Minibinder variants against a methylmalonyl-CoA mutase cobalamin-binding domain

Target, the cobalamin-binding domain of a bacterial methylmalonyl-CoA mutase: MNEQDILRGLYDETLAGNGPAVLDLTDRGLELGLAPETMLFDALIPALEEVGARFERGDFFVPEMLIAGRAMAGAMEVLRPLLAQTGASSIGTFVMGTVKGDVHDIGKNLVNIMLEGAGFTVIDLGVQVPPERFVEAVREHRPDIVGFSAFLTTTMPMFKANINALVKAGLRDQVIVMVGGAPVTQEYADAVGADGYAADASSAVRRAKELLERRRALVS

Starting binder, 93 residues: MNKEDKKEYEKILEDLENGKGKEEMYQEFREMFGEDLTQERLEEYFKVFMQFANGLYERYGDNENFTKDDLMRISLRNLNQYHKKVKKLEENQ

Computed backbone of the complex, before any changes:
Amino acid sequence: MNEQDILRGLYDETLAGNGPAVLDLTDRGLELGLAPETMLFDALIPALEEVGARFERGDFFVPEMLIAGRAMAGAMEVLRPLLAQTGASSIGTFVMGTVKGDVHDIGKNLVNIMLEGAGFTVIDLGVQVPPERFVEAVREHRPDIVGFSAFLTTTMPMFKANINALVKAGLRDQVIVMVGGAPVTQEYADAVGADGYAADASSAVRRAKELLERRRALVS
Amino acid sequence: MNKEDKKEYEKILEDLENGKGKEEMYQEFREMFGEDLTQERLEEYFKVFMQFANGLYERYGDNENFTKDDLMRISLRNLNQYHKKVKKLEENQ
């Protein structure tokens, strides 16, 4: 099995959501001396880009997206430390979490998958994330974007609490704030002082890129 | 799904159809969608959830890349999308 066979396999098996095969091919690629960034940029990301394209045209559905992204996430557990050693660049860093009091993760995980497929570094804090944990993560990772997810109307007020905590810590101006989740509207996002809102995983990627480009243009 | 997950998934759906665990499911719906859901709305959401859960099993149950939890969670997500449509229609009244 040569490098092209490994890259083709990584693409195909990621698109199919075959996590075990993707892990095996990742390990074999490393044994063959294939660069982690080559596997990422020439196979894994293109596979998730194709997942997103198929979803948008109605050929794929949420189940296919979920298992493809999980397959890539498995590969990234192996590749991420190696990429950090080489200084391989991403388009930006995104810190994500489901707010305190909320345990729903499927929509958040879909957003993470699509962000990684678009080339973002995603740091997922998990669920039930209190404001102080978001503050700590922003200080530690210095992300371009922090995202809050809420799936209950009763936990949506935590968006404002999280934003206020960033303000109190002196961090609000250092990070783009995005919000999302099933009950969230553009109007609510505006009211709590978020920089952006996304209704679904595909729009989240487009919105994240737009906000990042806009912010970088202002600094220039 | 593996054999164990398929058996457990089928058991969960069978139990729910027979009323076992149904009240726990209603409580999850209240936490997701509001404590003021009518009994009629809870029954509607239960029927819709079961349709999604059975449909996903029929389509994806033989795909080894899915777990029992995957299909259950996706079923709940699909119910949430259904709920958003219900809320939109109510707002237009």

The site on the target included a largely hydrophobic helical patch (V62, P63, L66, I67) flanked by the charged E64 and R70, along with the stretch from H104 to L110 and the loops around F151 and A182. The starting binder met it with helix 3, helix 4 and the loop between them. All structures and affinity effects here are computed estimates that only experiments could confirm.

Candidate 1 combined E28M and F66N. Binder E28, in helix 2, had no stable partner, while F66 in the loop lay against target P63 and I67. Predicted affinity was far lower, and the starting design remained the running best. The variant could not be placed reliably on the target. Losing hydrophobic cover at position 66 was a plausible cause, though the swaps were not separated.

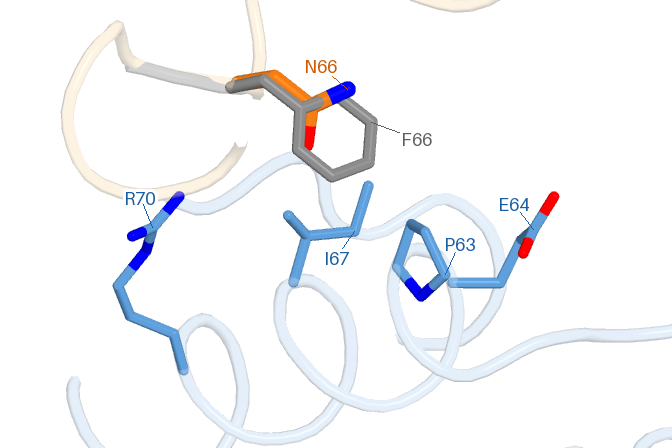
F66N, laid onto the starting pose near target P63, E64, I67 and R70, with the old side chain gray, the new one orange and target residues blue. Throughout, dashed lines are the polar contacts of just the one model drawn; the text goes by what most predictions agree on, which may be fewer bonds.

Candidate 2 made the swap R73Q in helix 4, where arginine had formed a salt bridge with target D105. This was expected to enhance affinity, and it became the running best. Q73 hydrogen-bonded to the side chain and backbone of D105 and rested against target I106. Binder E28 and M32 also picked up target H104 and F151, respectively. These gains may have outweighed the lost salt bridge and the loosening of binder N65 from target A16, G17 and N18.

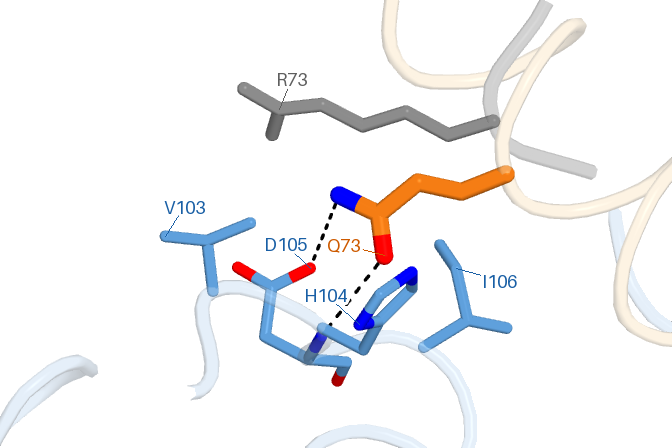
R73Q beside target V103, H104, D105 and I106.

Candidate 3 introduced M32V in helix 2, replacing a methionine that touched target F151. Predicted affinity was essentially unchanged, and the swap was not kept. V32 contacted both F151 and L152, while binder E28 lost its hydrogen bond to target H104. A shorter hydrophobic side chain seemed to serve about as well.

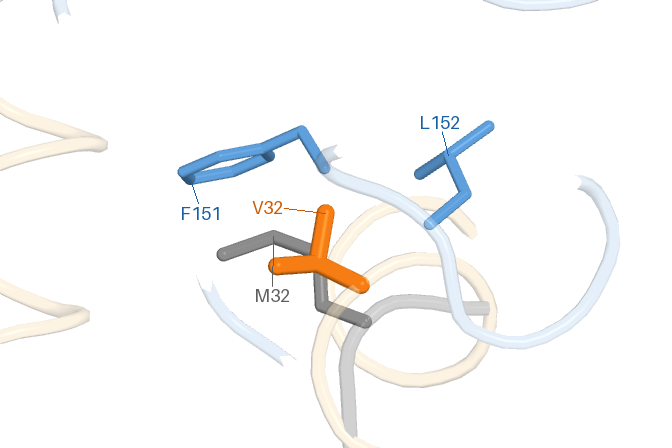
M32V beside target F151 and L152.

Candidate 4 carried F66L, at the loop position that covered target P63 and I67. Predicted affinity was much higher, and F66L joined R73Q in the running best. Leucine kept both partners, and hydrogen bonds involving the backbone appeared between binder M32 and target T153 and between binder N65 and target R70. The smaller, still nonpolar side chain perhaps let the binder settle more favorably.

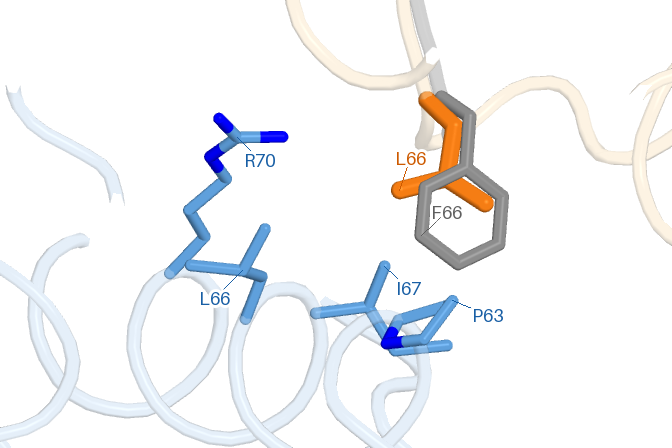
F66L near target P63, L66, I67 and R70.

Candidate 5 tested N65Q in the loop, where asparagine touched target I67 and made a backbone hydrogen bond to target R70. No appreciable change in affinity was predicted, so N65 stayed. Glutamine reproduced both contacts, suggesting that its extra methylene had little to add.

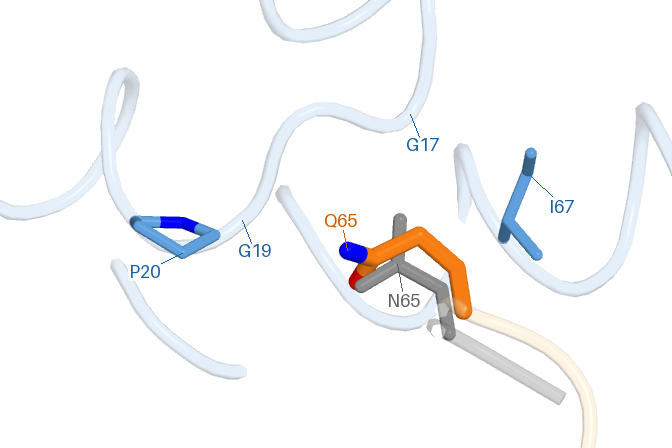
N65Q near target G17, G19, P20 and I67.

Candidate 6 paired Y26K in helix 2 with R77Y in helix 4. Y26 had no persistent contact, and R77 only brushed target F55, V62, I106, L110 and F151. The pair left predicted affinity about level and was set aside. K26 remained uninvolved, while Y77 settled against target V62, I106, G107 and L110. Losses elsewhere, including the contact of binder E31 with target L152, or a cost of Y26K may have offset that packing.

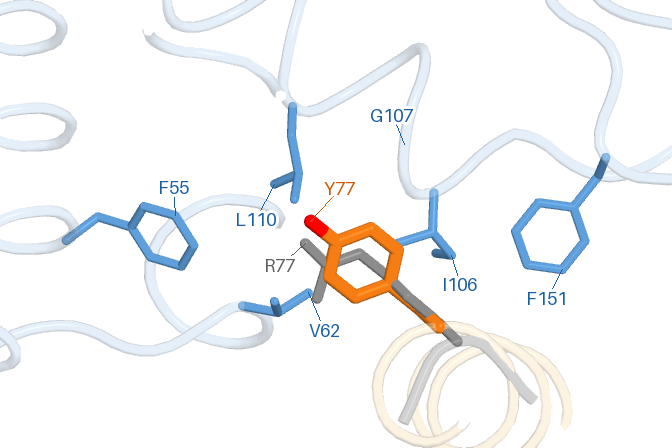
R77Y among target F55, V62, I106, G107, L110 and F151.

Candidate 7 changed helix 4 with Q73D and K84R. Q73 had hydrogen-bonded to target D105 and touched I106, whereas K84 just grazed target A182. Together the swaps were expected to reduce affinity sharply, and neither was retained. R84 gained hydrogen bonds to target Y197 and the backbone of G181, A182 and V184, but D73 kept only the I106 contact. Placing a carboxylate near the acidic D105 was the likelier problem, although it was not tested alone.

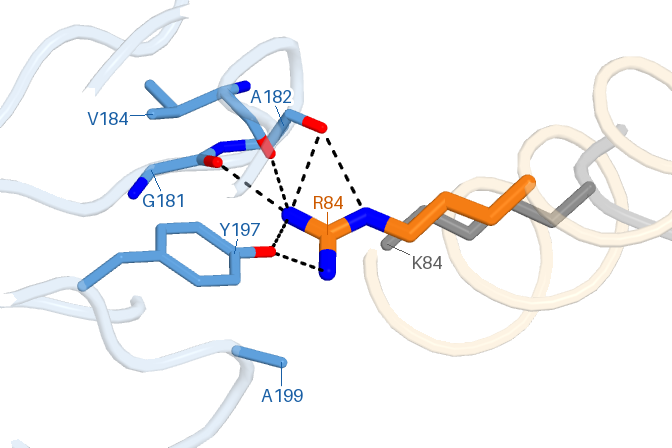
K84R near target G181, A182, V184, Y197 and A199.

Candidate 8 combined R77Y with N80A, both in helix 4. R77 had skimmed the hydrophobic surface around target V62 and I106, and N80 had scarcely reached target A182. Predicted affinity was higher, and both swaps entered the running best. Y77 lay against target V62, I106, G107 and L110, and A80 met target F151, although binder Q73 lost its hydrogen bonds to D105. Better nonpolar packing probably helped. Since R77Y had brought no gain alongside Y26K, the credit could not be assigned to either swap alone.

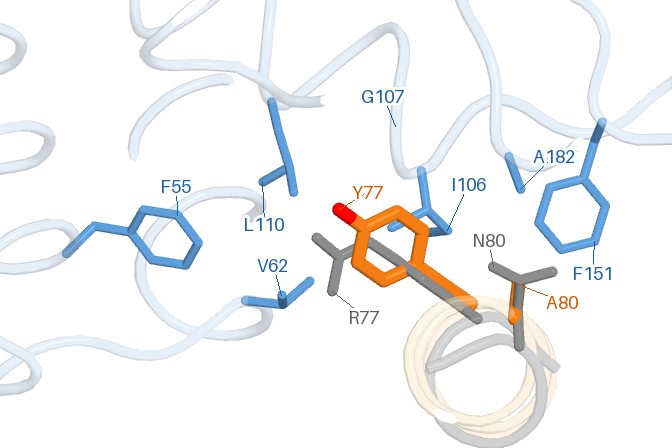
R77Y and N80A with target V62, I106, G107, L110, F151 and A182.

Candidate 9 brought N63L into the loop and I74W into helix 4. N63 had made only glancing contact with target I67, while I74 sat against target V62, P63 and L66. The result was a far lower predicted affinity, and the pair was dropped. Binder L63 stayed peripheral, and W74 traded target L66 for I106. Binder Y60 lost its contacts with target E64, and Y77 came away from target V62, suggesting that the bulky indole displaced its neighbors.

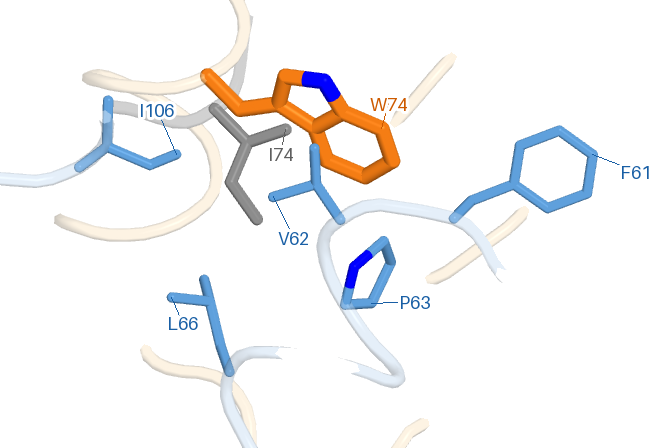
I74W near target F61, V62, P63, L66 and I106.

Candidate 10 made the swap L66K, at the binder leucine resting on target P63 and I67. A large reduction in affinity was predicted, and leucine stayed. K66 kept P63 but lost I67 and placed its positive charge near target R70. Repulsion and poorer hydrophobic cover probably both contributed.

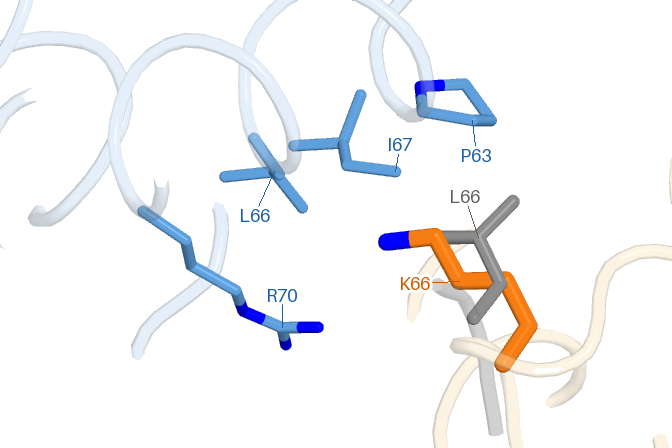
Binder swap L66K near target P63, L66, I67 and R70.

Candidate 11 tried R30T in helix 2, where arginine lightly touched target T153. Predicted affinity hardly moved, and the running best stood. T30 had no lasting contact, and a backbone hydrogen bond to T153 shifted from binder E31 to M32. Position 30 appeared to lie outside the working interface.

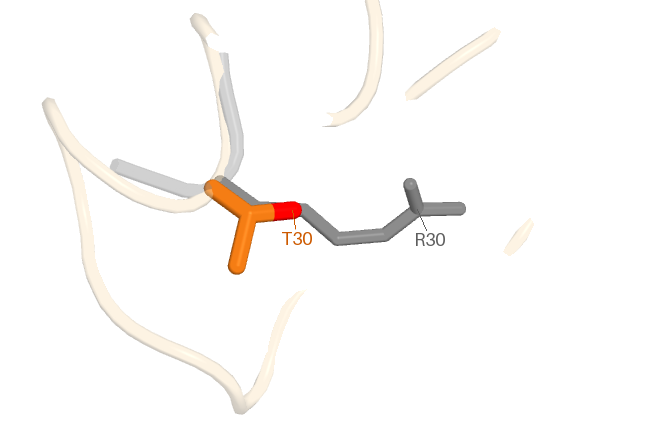
R30T, with no target residue close enough to be drawn.

Candidate 12 joined F33W in helix 2 with A80S. F33 had been at the fringe of target T153, and A80 had contacted target F151. The combination was expected to leave affinity much the same and was not adopted. W33 remained marginal and S80 still met F151. New backbone hydrogen bonding between binder M32 and T153 may have balanced losses such as the contact of binder L76 with F151.

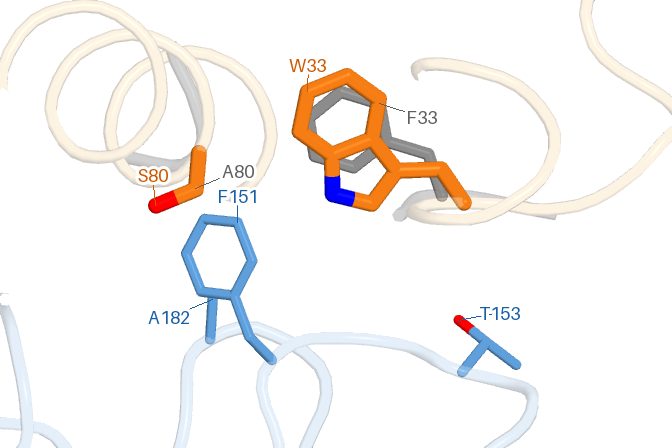
A80S and F33W near target F151, T153 and A182.

Candidate 13 carried M32I, replacing the methionine that now lay against target F151 and L152. With predicted affinity about equal, M32 was retained. Isoleucine made the same contacts. As with valine, the target loop seemed to accept more than one aliphatic shape.

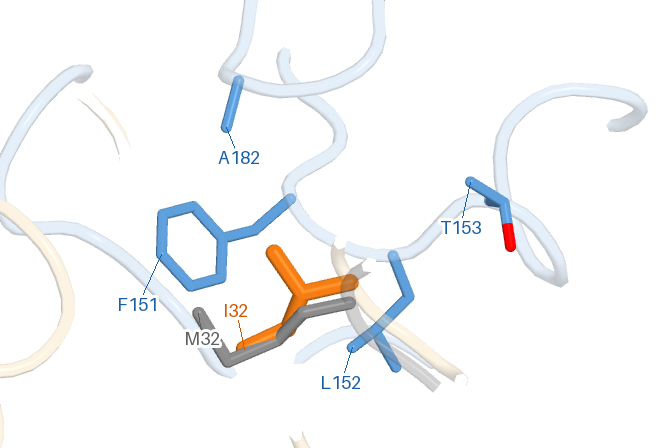
M32I near target F151, L152, T153 and A182.

Candidate 14 tested I74F, at the isoleucine seated on target V62, P63 and L66. Predicted affinity was much lower, and the swap was discarded. F74 kept those partners and added target I106, while binder N65 lost its hydrogen bond to the backbone of target G17. The contacts alone did not explain so large a drop, but the ring may have been too bulky for the space.

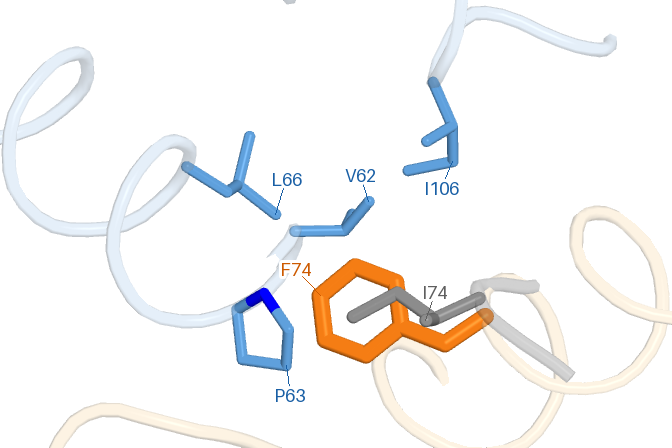
I74F near target V62, P63, L66 and I106.

Candidate 15 paired F33H with K84R. F33 had brushed target T153, and K84 had touched target A182 and hydrogen-bonded to the backbone of A199. Affinity was predicted to stay about the same, so neither swap was carried forward. H33 remained marginal, while R84 added hydrogen bonds to target Y197 and the backbone of A182 and V184. Such bonds may merely have replaced those made with water. The result also strengthened the suspicion that Q73D caused the drop in candidate 7.

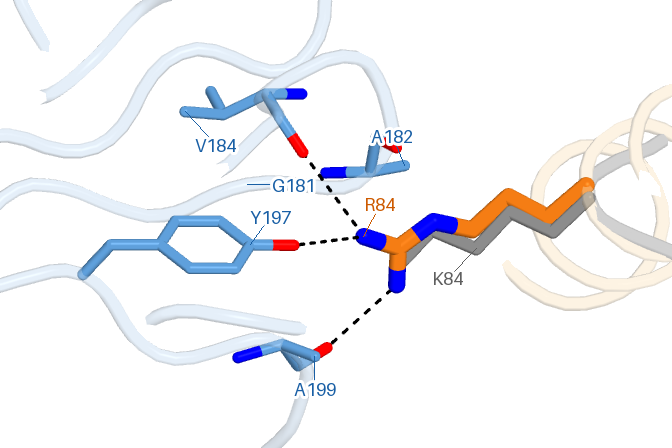
K84R beside target G181, A182, V184, Y197 and A199.

Candidate 16 combined I74W and Y77W. I74 had contacted target V62, P63 and L66, and Y77 had covered target V62, I106, G107 and L110. These swaps were expected to reduce affinity greatly and were not kept. W74 reached target F61 but lost target L66, and W77 lost G107. Although their effects were not separated, every candidate with an aromatic residue at 74 had fared badly, consistent with limited room there.

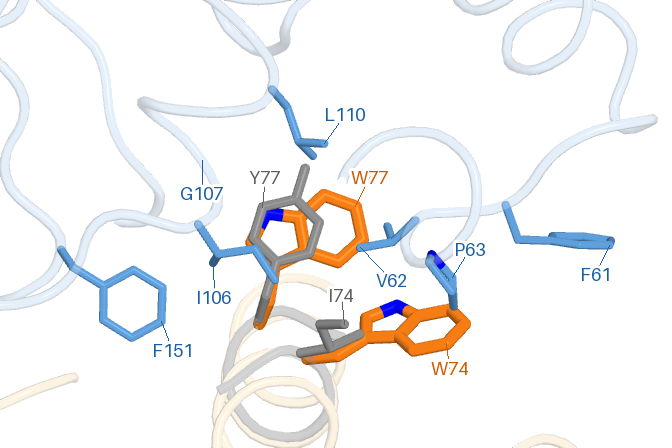
Y77W and I74W among target F61, V62, P63, I106, G107, L110 and F151.

The best design overall was candidate 8, which carried F66L, R73Q, R77Y and N80A and had a far higher predicted affinity than the start.

Final sequence: MNKEDKKEYEKILEDLENGKGKEEMYQEFREMFGEDLTQERLEEYFKVFMQFANGLYERYGDNENLTKDDLMQISLYNLAQYHKKVKKLEENQ

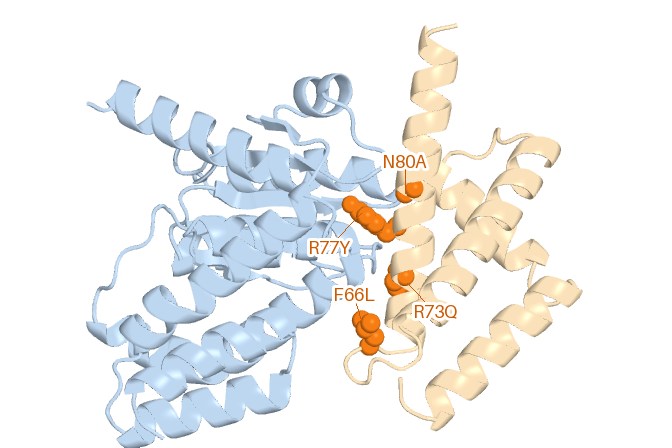
The final complex, with the target pale blue, the binder pale orange and the side chains that differ from the start shown as orange spheres.

For this target, the predictions favored moderately sized aliphatic side chains on the helical patch: leucine at binder position 66 over target P63 and I67, and isoleucine at 74 against target V62, P63 and L66. They preferred neutral glutamine at 73 beside target D105 and I106, and the combination of tyrosine at 77, spanning target V62 to L110, with a small residue at 80 against target F151. Binder position 32 accepted methionine, valine or isoleucine. Around this core, the final model held polar links from binder E28, Y60 and D70 to target H104, E64 and R70, respectively, though none was tested in isolation.

The predictions argued against aromatic bulk at binder position 74 and positive charge at 66. Less directly, they also disfavored a small polar residue at 66 and an acid at 73. Swaps at the rim and extra hydrogen bonds from position 84 brought no evident gain in predicted affinity.